# Substitutions in a nanobody against UPF0102 protein SAMN05421849_1802

The target was UPF0102 protein SAMN05421849_1802 from Rhodobacterales.

Target sequence: MGNEMQQTRALRGARAYHSGLAAEDSVARLYERRGYRMVARRWRSRAGEIDLVADDSDELVFVEVKKARSFAAAAERIGRRQMRRIGLAAQDYLENSGRGILTNMRFDVALVDAGGGVQLIENAFEAA

Starting nanobody, numbered sequentially rather than by an antibody scheme: EVQLVESGGGLVQAGGSLRLSCVASGITDFDGLMAWYRQPPGNERDWVATIWKGETKYADSVKGRFTVSRDNAKNTLYLQMNSLEPEDTATYYCWDLGYFIWGQGTLVTVSS

Structure prediction before any mutation:
């Protein structure tokens, strides 16, 4: 009984972790097909982690990957606290990557449904 | 609450100059990456200029004509726009990366 519950919790955690990696891989492939190069994945900052950073020579795109049961469920508005976290992490990325302010930047949200479909919301944080 | 308020827009003849201001309020540190963007009528928002840690960068379309600067004592970001062209007509917005906020915009109209 206890071992089965522990295995179930461990399997659930592993599935969530692998599902997150699969979602990020699907999003990265979509950006690559659009001509972007992935320059960072799961990049750590003291303000938080950036899921993906993409570059096409004209702009640097910071991407938040959100997995949900459907695109409608994933379209939930991103709160002010999360936006500030992402902004601070992006600033740390620019400082630590040696890029400075040489590249225009954009902030996107990539929604990934249960079937692996991807929908991009470009400039997702402008309305907040 | 942090707010950015742009001002200084208006109607100007081609070849003229304007200086835009972006005043930050509710801020304790005025040292983050800041940028100017513009949105021409009926078009998407375009990047104009960025300033951070004494470094500046400009879009090719405005290089040599526009100058971004910052006055830390007044918590104000400036955009000096010279040799204005009708294609510069837009609503101009300032943006702060670290606080992740936009101003409400100031309209610049350049007539021929």

All structures and binding outcomes described here were computed, not measured.

## Round 1: F100→V + I101→R

Both substitutions fell in the binder's CDR3, where F100 lay against target M83, G87, F107 and F125, and I101 grazed target R80. Predicted binding with F100→V + I101→R worsened sharply, and the starting design remained the incumbent, or best design so far. No reliable complex emerged. Valine may have been too small for the hydrophobic patch, or arginine may have been repelled by target R80.

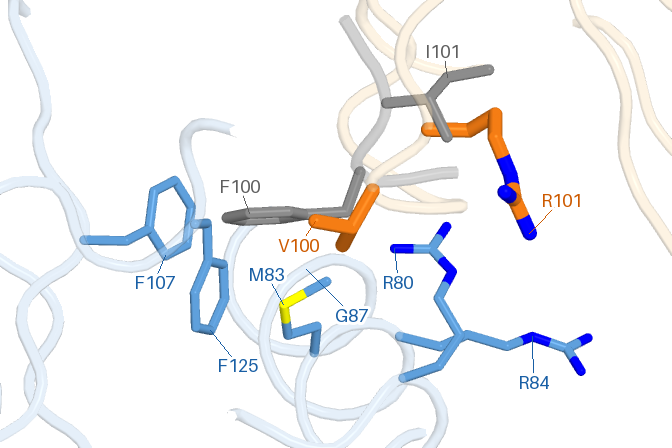
F100→V + I101→R near target R80, M83, F107 and F125, with old side chains gray, new ones orange and target residues blue. Each close-up shows one of several predicted models, with close polar atoms joined by dashes; the description keeps to bonds found in a majority of the models.

## Round 2: W52→T

Binder W52, in CDR2, spanned target L94 and E95 on a helix and G100 and I101 in the following loop. The W52→T variant was predicted to associate far less readily than the incumbent and was dropped. Its placement was uncertain, perhaps because a short, partly polar side chain could not bridge helix and loop.

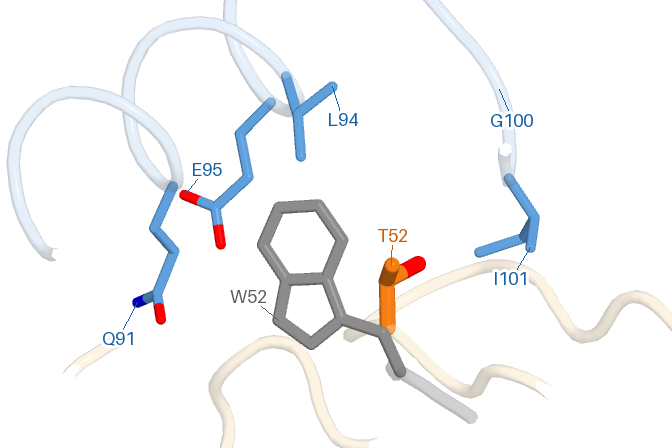
W52→T beside target L94, E95, G100 and I101.

## Round 3: L97→I + G98→T

In CDR3, L97 contacted target G87, Q91, M105 and F107, while G98 only brushed target R84, L88 and Q91. The L97→I + G98→T variant showed essentially unchanged predicted binding and was not kept. Isoleucine retained only target Q91 and M105, whereas threonine met L88 and hydrogen-bonded to Q91. Binder D29 also gained a salt bridge to target R84. Gains and losses may have cancelled.

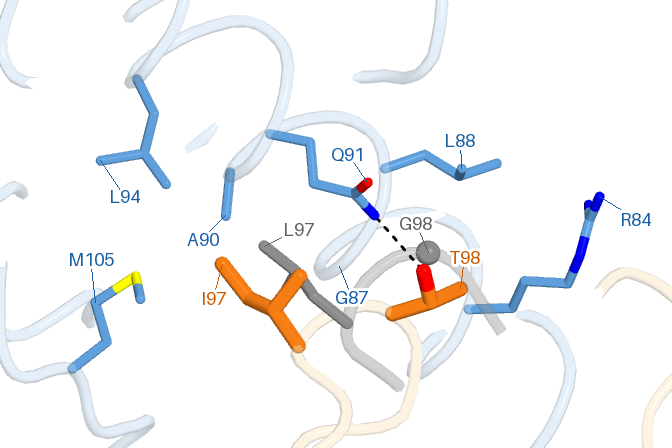
L97→I + G98→T among target G87, L88, Q91 and M105.

## Round 4: W95→D

Binder W95, at the base of CDR3, rested on the target's strand residues M105 and F107. With W95→D in place, the binder was predicted to underperform the incumbent badly, and the substitution was rejected. No dependable pose was found. Aspartate removed a broad ring and put a charge against a nonpolar surface, and either change could have been costly.

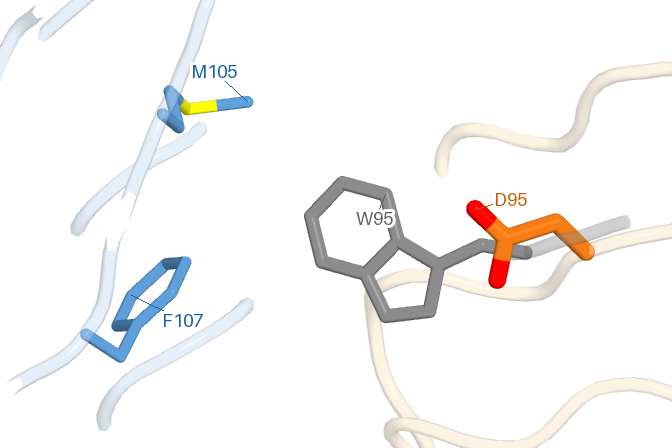
W95→D opposite target M105 and F107.

## Round 5: K57→R

In CDR2, K57 leaned on I101 of the target loop. Predicted binding with K57→R held about level, so lysine stayed. Arginine touched the same residue and added no new interaction, suggesting that one long, positive side chain served much like another here.

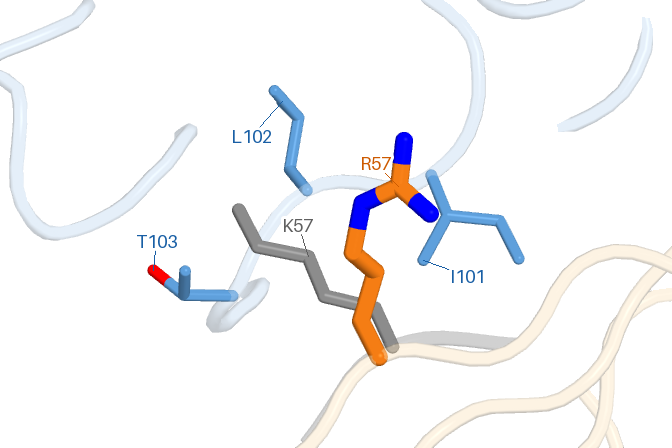
K57→R beside target I101, L102 and T103.

## Round 6: W95→M

Methionine replaced the CDR3 tryptophan that covered target M105 and F107. The W95→M variant was computed to associate much less readily than the incumbent and was discarded. It could not be docked with confidence. Since uncharged methionine failed as aspartate had, the position probably needed the size or flat shape of tryptophan, whether for touching the target or supporting the binder's own loop.

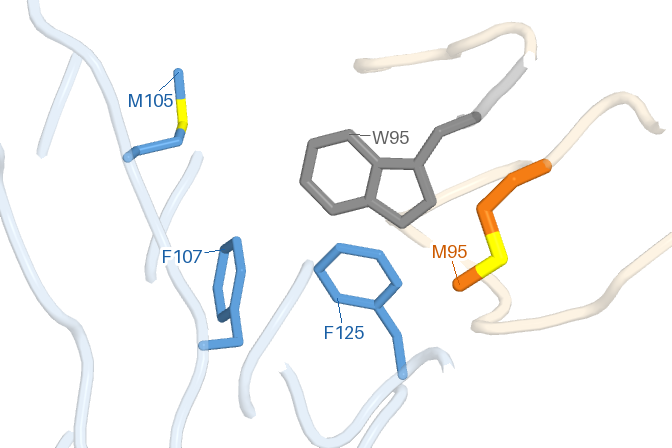
W95→M near target M105, F107 and F125.

## Round 7: L97→S

Binder L97 reached from G87 and Q91 on the target helix to M105 and F107 on the strand. The L97→S variant showed far poorer predicted binding, and leucine was retained. The modelling settled on no trustworthy arrangement. Given that isoleucine had been tolerated alongside T98, this groove seemed to require hydrophobic bulk that serine lacked.

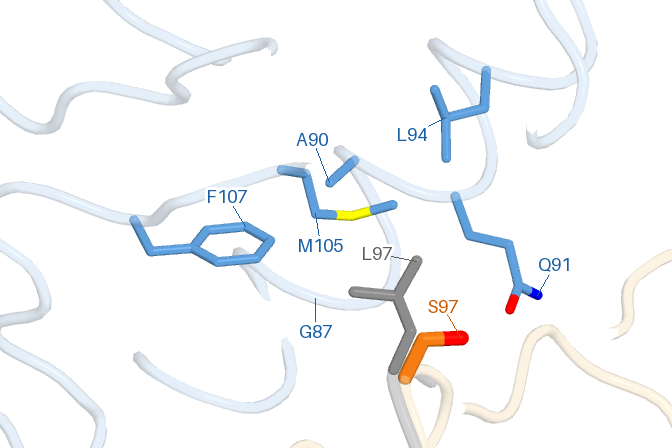
L97→S laid onto the incumbent's pose, among target G87, Q91, M105 and F107.

## Round 8: K57→N

Asparagine replaced the CDR2 lysine that lay against target I101. With K57→N in place, the binder was predicted to outbind the incumbent, and it became the new one. N57 kept that contact, added target L102 and hydrogen-bonded to the L102 backbone, while binder W52 lost touch with target G100 and I101. The short amide probably suited the loop's exposed backbone better than lysine or arginine did.

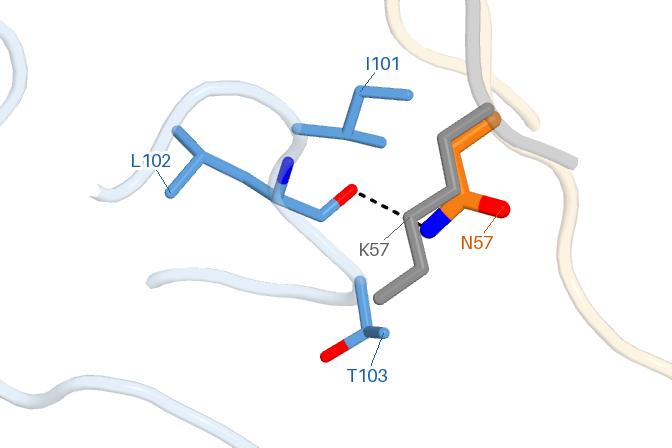
K57→N beside target I101, L102 and T103.

## Round 9: K53→I + T56→G

In CDR2, K53 formed a salt bridge with target E95, and T56 made only glancing contact with target I101. Predicted binding with K53→I + T56→G worsened greatly, leaving the incumbent unchanged. No convincing complex was obtained. Loss of the charge pair was a plausible cause, although glycine might also have loosened the binder's loop.

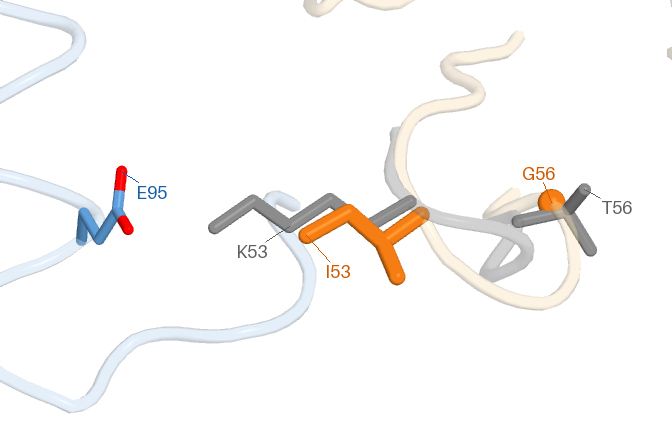
K53→I + T56→G laid onto the incumbent's pose, near target E95.

## Round 10: W52→L + G98→V

Binder W52 now lay along target Q91, L94 and E95, and G98 still only skimmed target R84, L88 and Q91. The W52→L + G98→V variant was predicted to associate more readily than the incumbent, and both substitutions were carried forward. Leucine contacted target Q91, E95 and L102, and valine settled against R84 and L88, although binder W95 lost target F107. Leucine apparently remained large enough to link helix and loop, and valine covered helix surface that glycine had left open. This round could not apportion the credit.

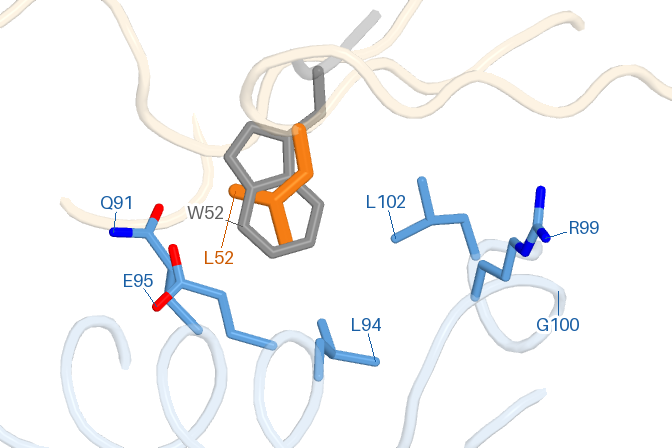
W52→L among target Q91, L94, E95 and L102.

## Round 11: T50→I

Binder T50, in CDR2, sat against target L102. The T50→I variant showed much poorer predicted binding and was set aside. Isoleucine touched target I101 instead. Binder N57 lost its packing against target L102 and gained a hydrogen bond to the I101 backbone, while binder W95 and L97 both lost target M105. The larger side chain seemed to displace the target loop, with effects reaching the strand.

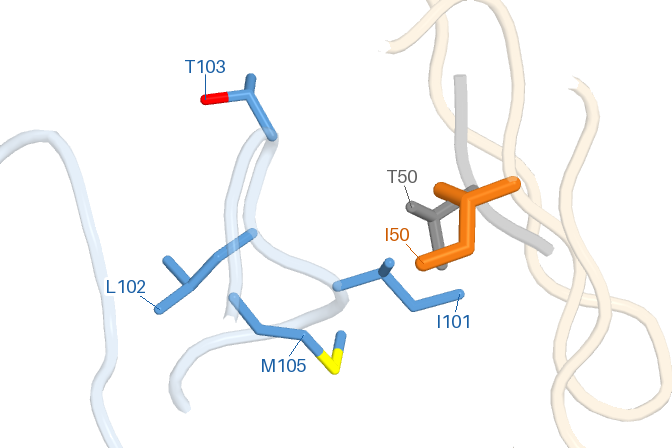
T50→I near target I101, L102 and M105.

## Round 12: V98→S

In CDR3, V98 nestled against R84 and L88 of the target helix. With V98→S in place, the binder was predicted to underperform the incumbent, so valine stayed. S98 hydrogen-bonded to target Q91 and made a backbone hydrogen bond with R84. Binder W95 regained target F107, but L97 lost M105. The new polar contacts apparently did not repay the lost nonpolar packing.

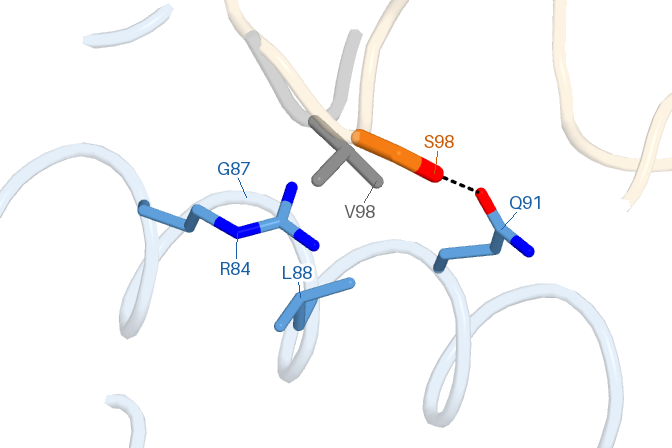
V98→S beside target R84, L88 and Q91.

## Round 13: K53→R + Y58→S

Both positions lay in CDR2, where K53 paired with target E95 and Y58 had no persistent contact with the target. Predicted binding with K53→R + Y58→S improved, and this variant became the incumbent. R53 preserved the salt bridge, S58 made no steady contact either, and binder E55 gained contact with target L102. Arginine may have engaged the carboxylate better, or serine may have acted indirectly, but the contacts did not settle the matter.

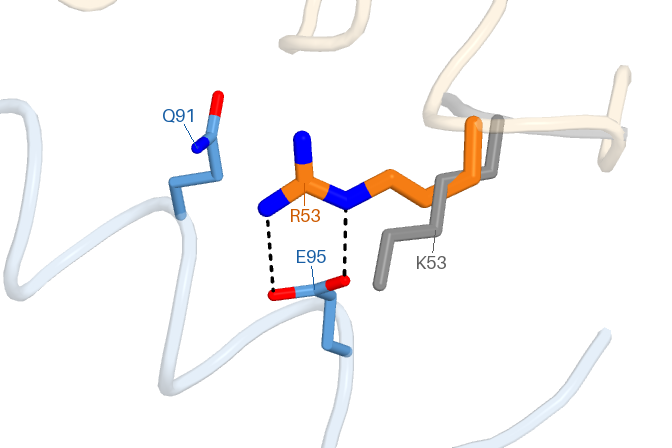
K53→R near target Q91 and E95.

## Round 14: L52→S + F100→A

Binder L52 touched target Q91, E95 and L102 from CDR2, while F100 occupied the patch of target M83, G87, F107 and F125 from CDR3. The L52→S + F100→A variant was computed to associate far less readily than the incumbent and was abandoned. It yielded no credible pose. Hydrophobic bulk had been stripped from both ends of the interface, and either loss might have sufficed.

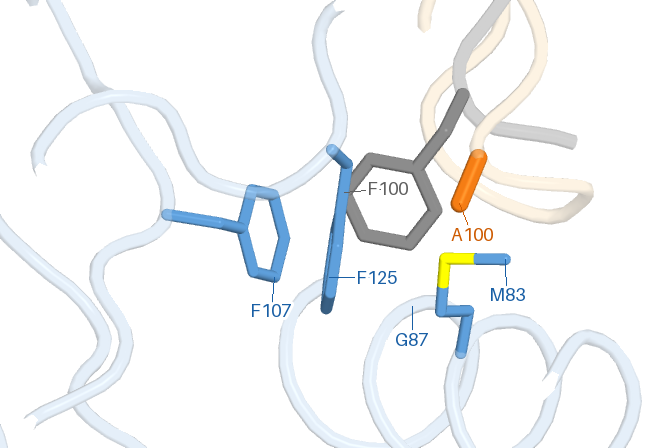
F100→A facing target M83, G87, F107 and F125.

## Round 15: L33→N + F100→Y

In CDR1, L33 made a backbone hydrogen bond with target Q91 and rested on M105. In CDR3, F100 lay against target M83, G87, F107 and F125. The L33→N + F100→Y variant showed drastically poorer predicted binding and was not adopted. Its position on the target remained unresolved. Each substitution brought a polar group to a largely nonpolar site, so the tyrosine hydroxyl could not be blamed alone.

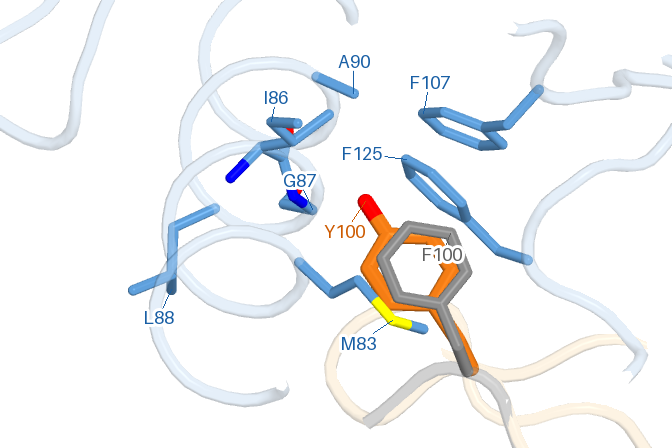
F100→Y laid onto the incumbent's pose, among target M83, G87, F107 and F125.

## Round 16: L52→F + Y99→L

Binder L52 contacted target Q91, E95 and L102, and Y99, in CDR3, both lay against and hydrogen-bonded to target R84. With L52→F + Y99→L in place, the binder was predicted to fall short of the incumbent, which was kept. Phenylalanine preserved leucine's contacts and added target L94, but L99 gave up R84 for a backbone hydrogen bond with target R80. Binder L97 lost target G87, and binder Y37 gained a hydrogen bond to the target's M105 backbone. Losing the tyrosine–arginine pairing was a likely cost, though it was not tested alone.

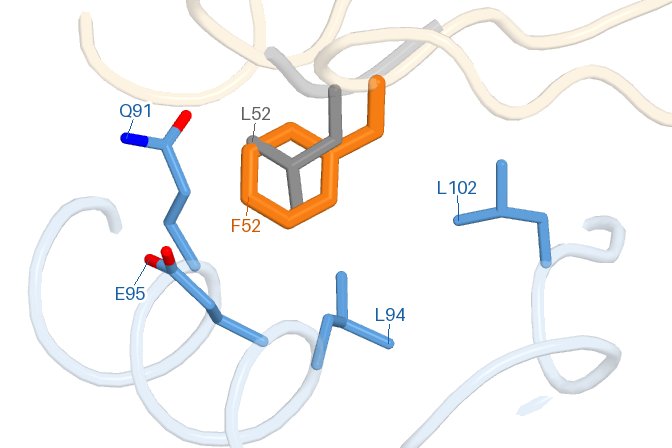
L52→F among target Q91, L94, E95 and L102.

## Round 17: V98→G

This substitution restored the original glycine where binder V98 met target R84 and L88. Predicted binding with V98→G worsened steeply, and valine was retained. Only a backbone hydrogen bond with target R84 remained at this position. Binder L33 lost target M105, and the framework residues Y37 and W47 lost target N104. Tested alone, the reversal showed that valine mattered in this design, probably by covering the helix and stiffening CDR3.

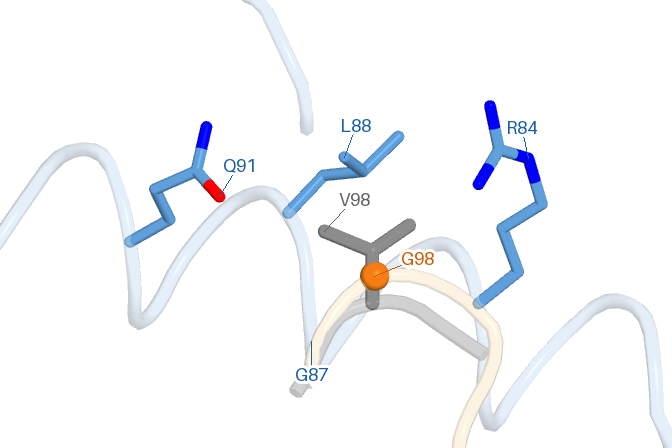
V98→G beside target R84, L88 and Q91.

## Round 18: G32→L + L33→V

In CDR1, G32 scarcely reached target Q91, while L33 made its backbone hydrogen bond with Q91 and touched target M105. The G32→L + L33→V variant was predicted to associate less readily than the incumbent and was rejected. L32 still only grazed the target. V33 kept the hydrogen bond but contacted target Q91 and L94 in place of M105, and binder E55 and L97 lost target L102 and G87, respectively. Valine may have been too short to reach the strand, or leucine may have strained the loop at the former glycine.

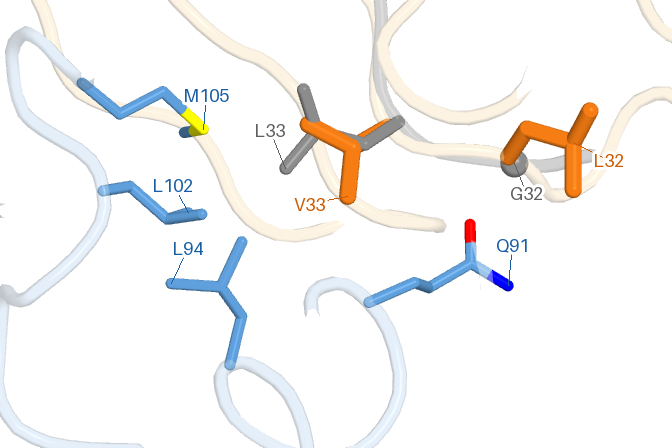
G32→L + L33→V near target Q91, L94 and M105.

## The final design

The best design overall came from round 13 and carried W52→L + K53→R + K57→N + Y58→S + G98→V. It was predicted to bind far better than the starting nanobody, and its interface was modelled with confidence.

Final sequence: EVQLVESGGGLVQAGGSLRLSCVASGITDFDGLMAWYRQPPGNERDWVATILRGETNSADSVKGRFTVSRDNAKNTLYLQMNSLEPEDTATYYCWDLVYFIWGQGTLVTVSS

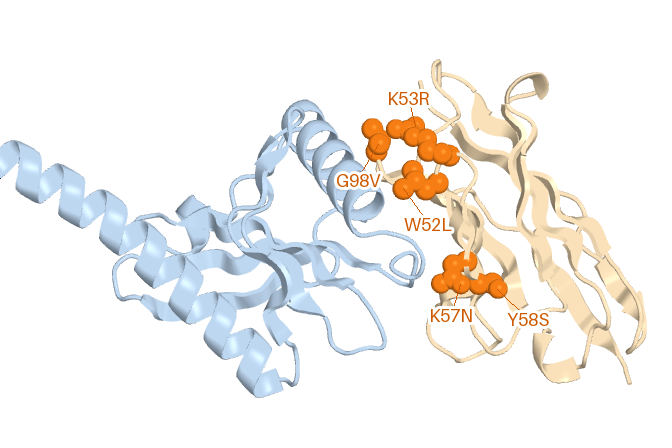
The whole final complex, with the target pale blue, the binder pale orange and the side chains that differ from the start as orange spheres.

## What this target wants from a binder

The predictions favored a hydrophobic CDR3 spread across the target's helix and strand. Binder W95 needed its large ring over target M105, L97 needed aliphatic bulk between helix and strand, and V98 supplied a branched nonpolar group against target R84 and L88. Binder F100 covered target M83, G87, F107 and F125, and Y99 paired with R84. Both aromatic residues appeared worth keeping, although neither was changed alone.

Along the target loop, the predictions favored compact side chains: threonine at binder position 50 and asparagine at 57, the latter hydrogen-bonded to the L102 backbone. Position 52 seemed to need a sizeable hydrophobe such as leucine, and position 53 a positive charge facing target E95. Binder L33 linked target Q91 and M105, while framework Y37 and W47 met target N104.

The predictions disfavored small or polar replacements at the hydrophobic positions, even methionine for W95, as well as isoleucine at position 50. New hydrogen bonds did not make up for lost nonpolar packing at position 98.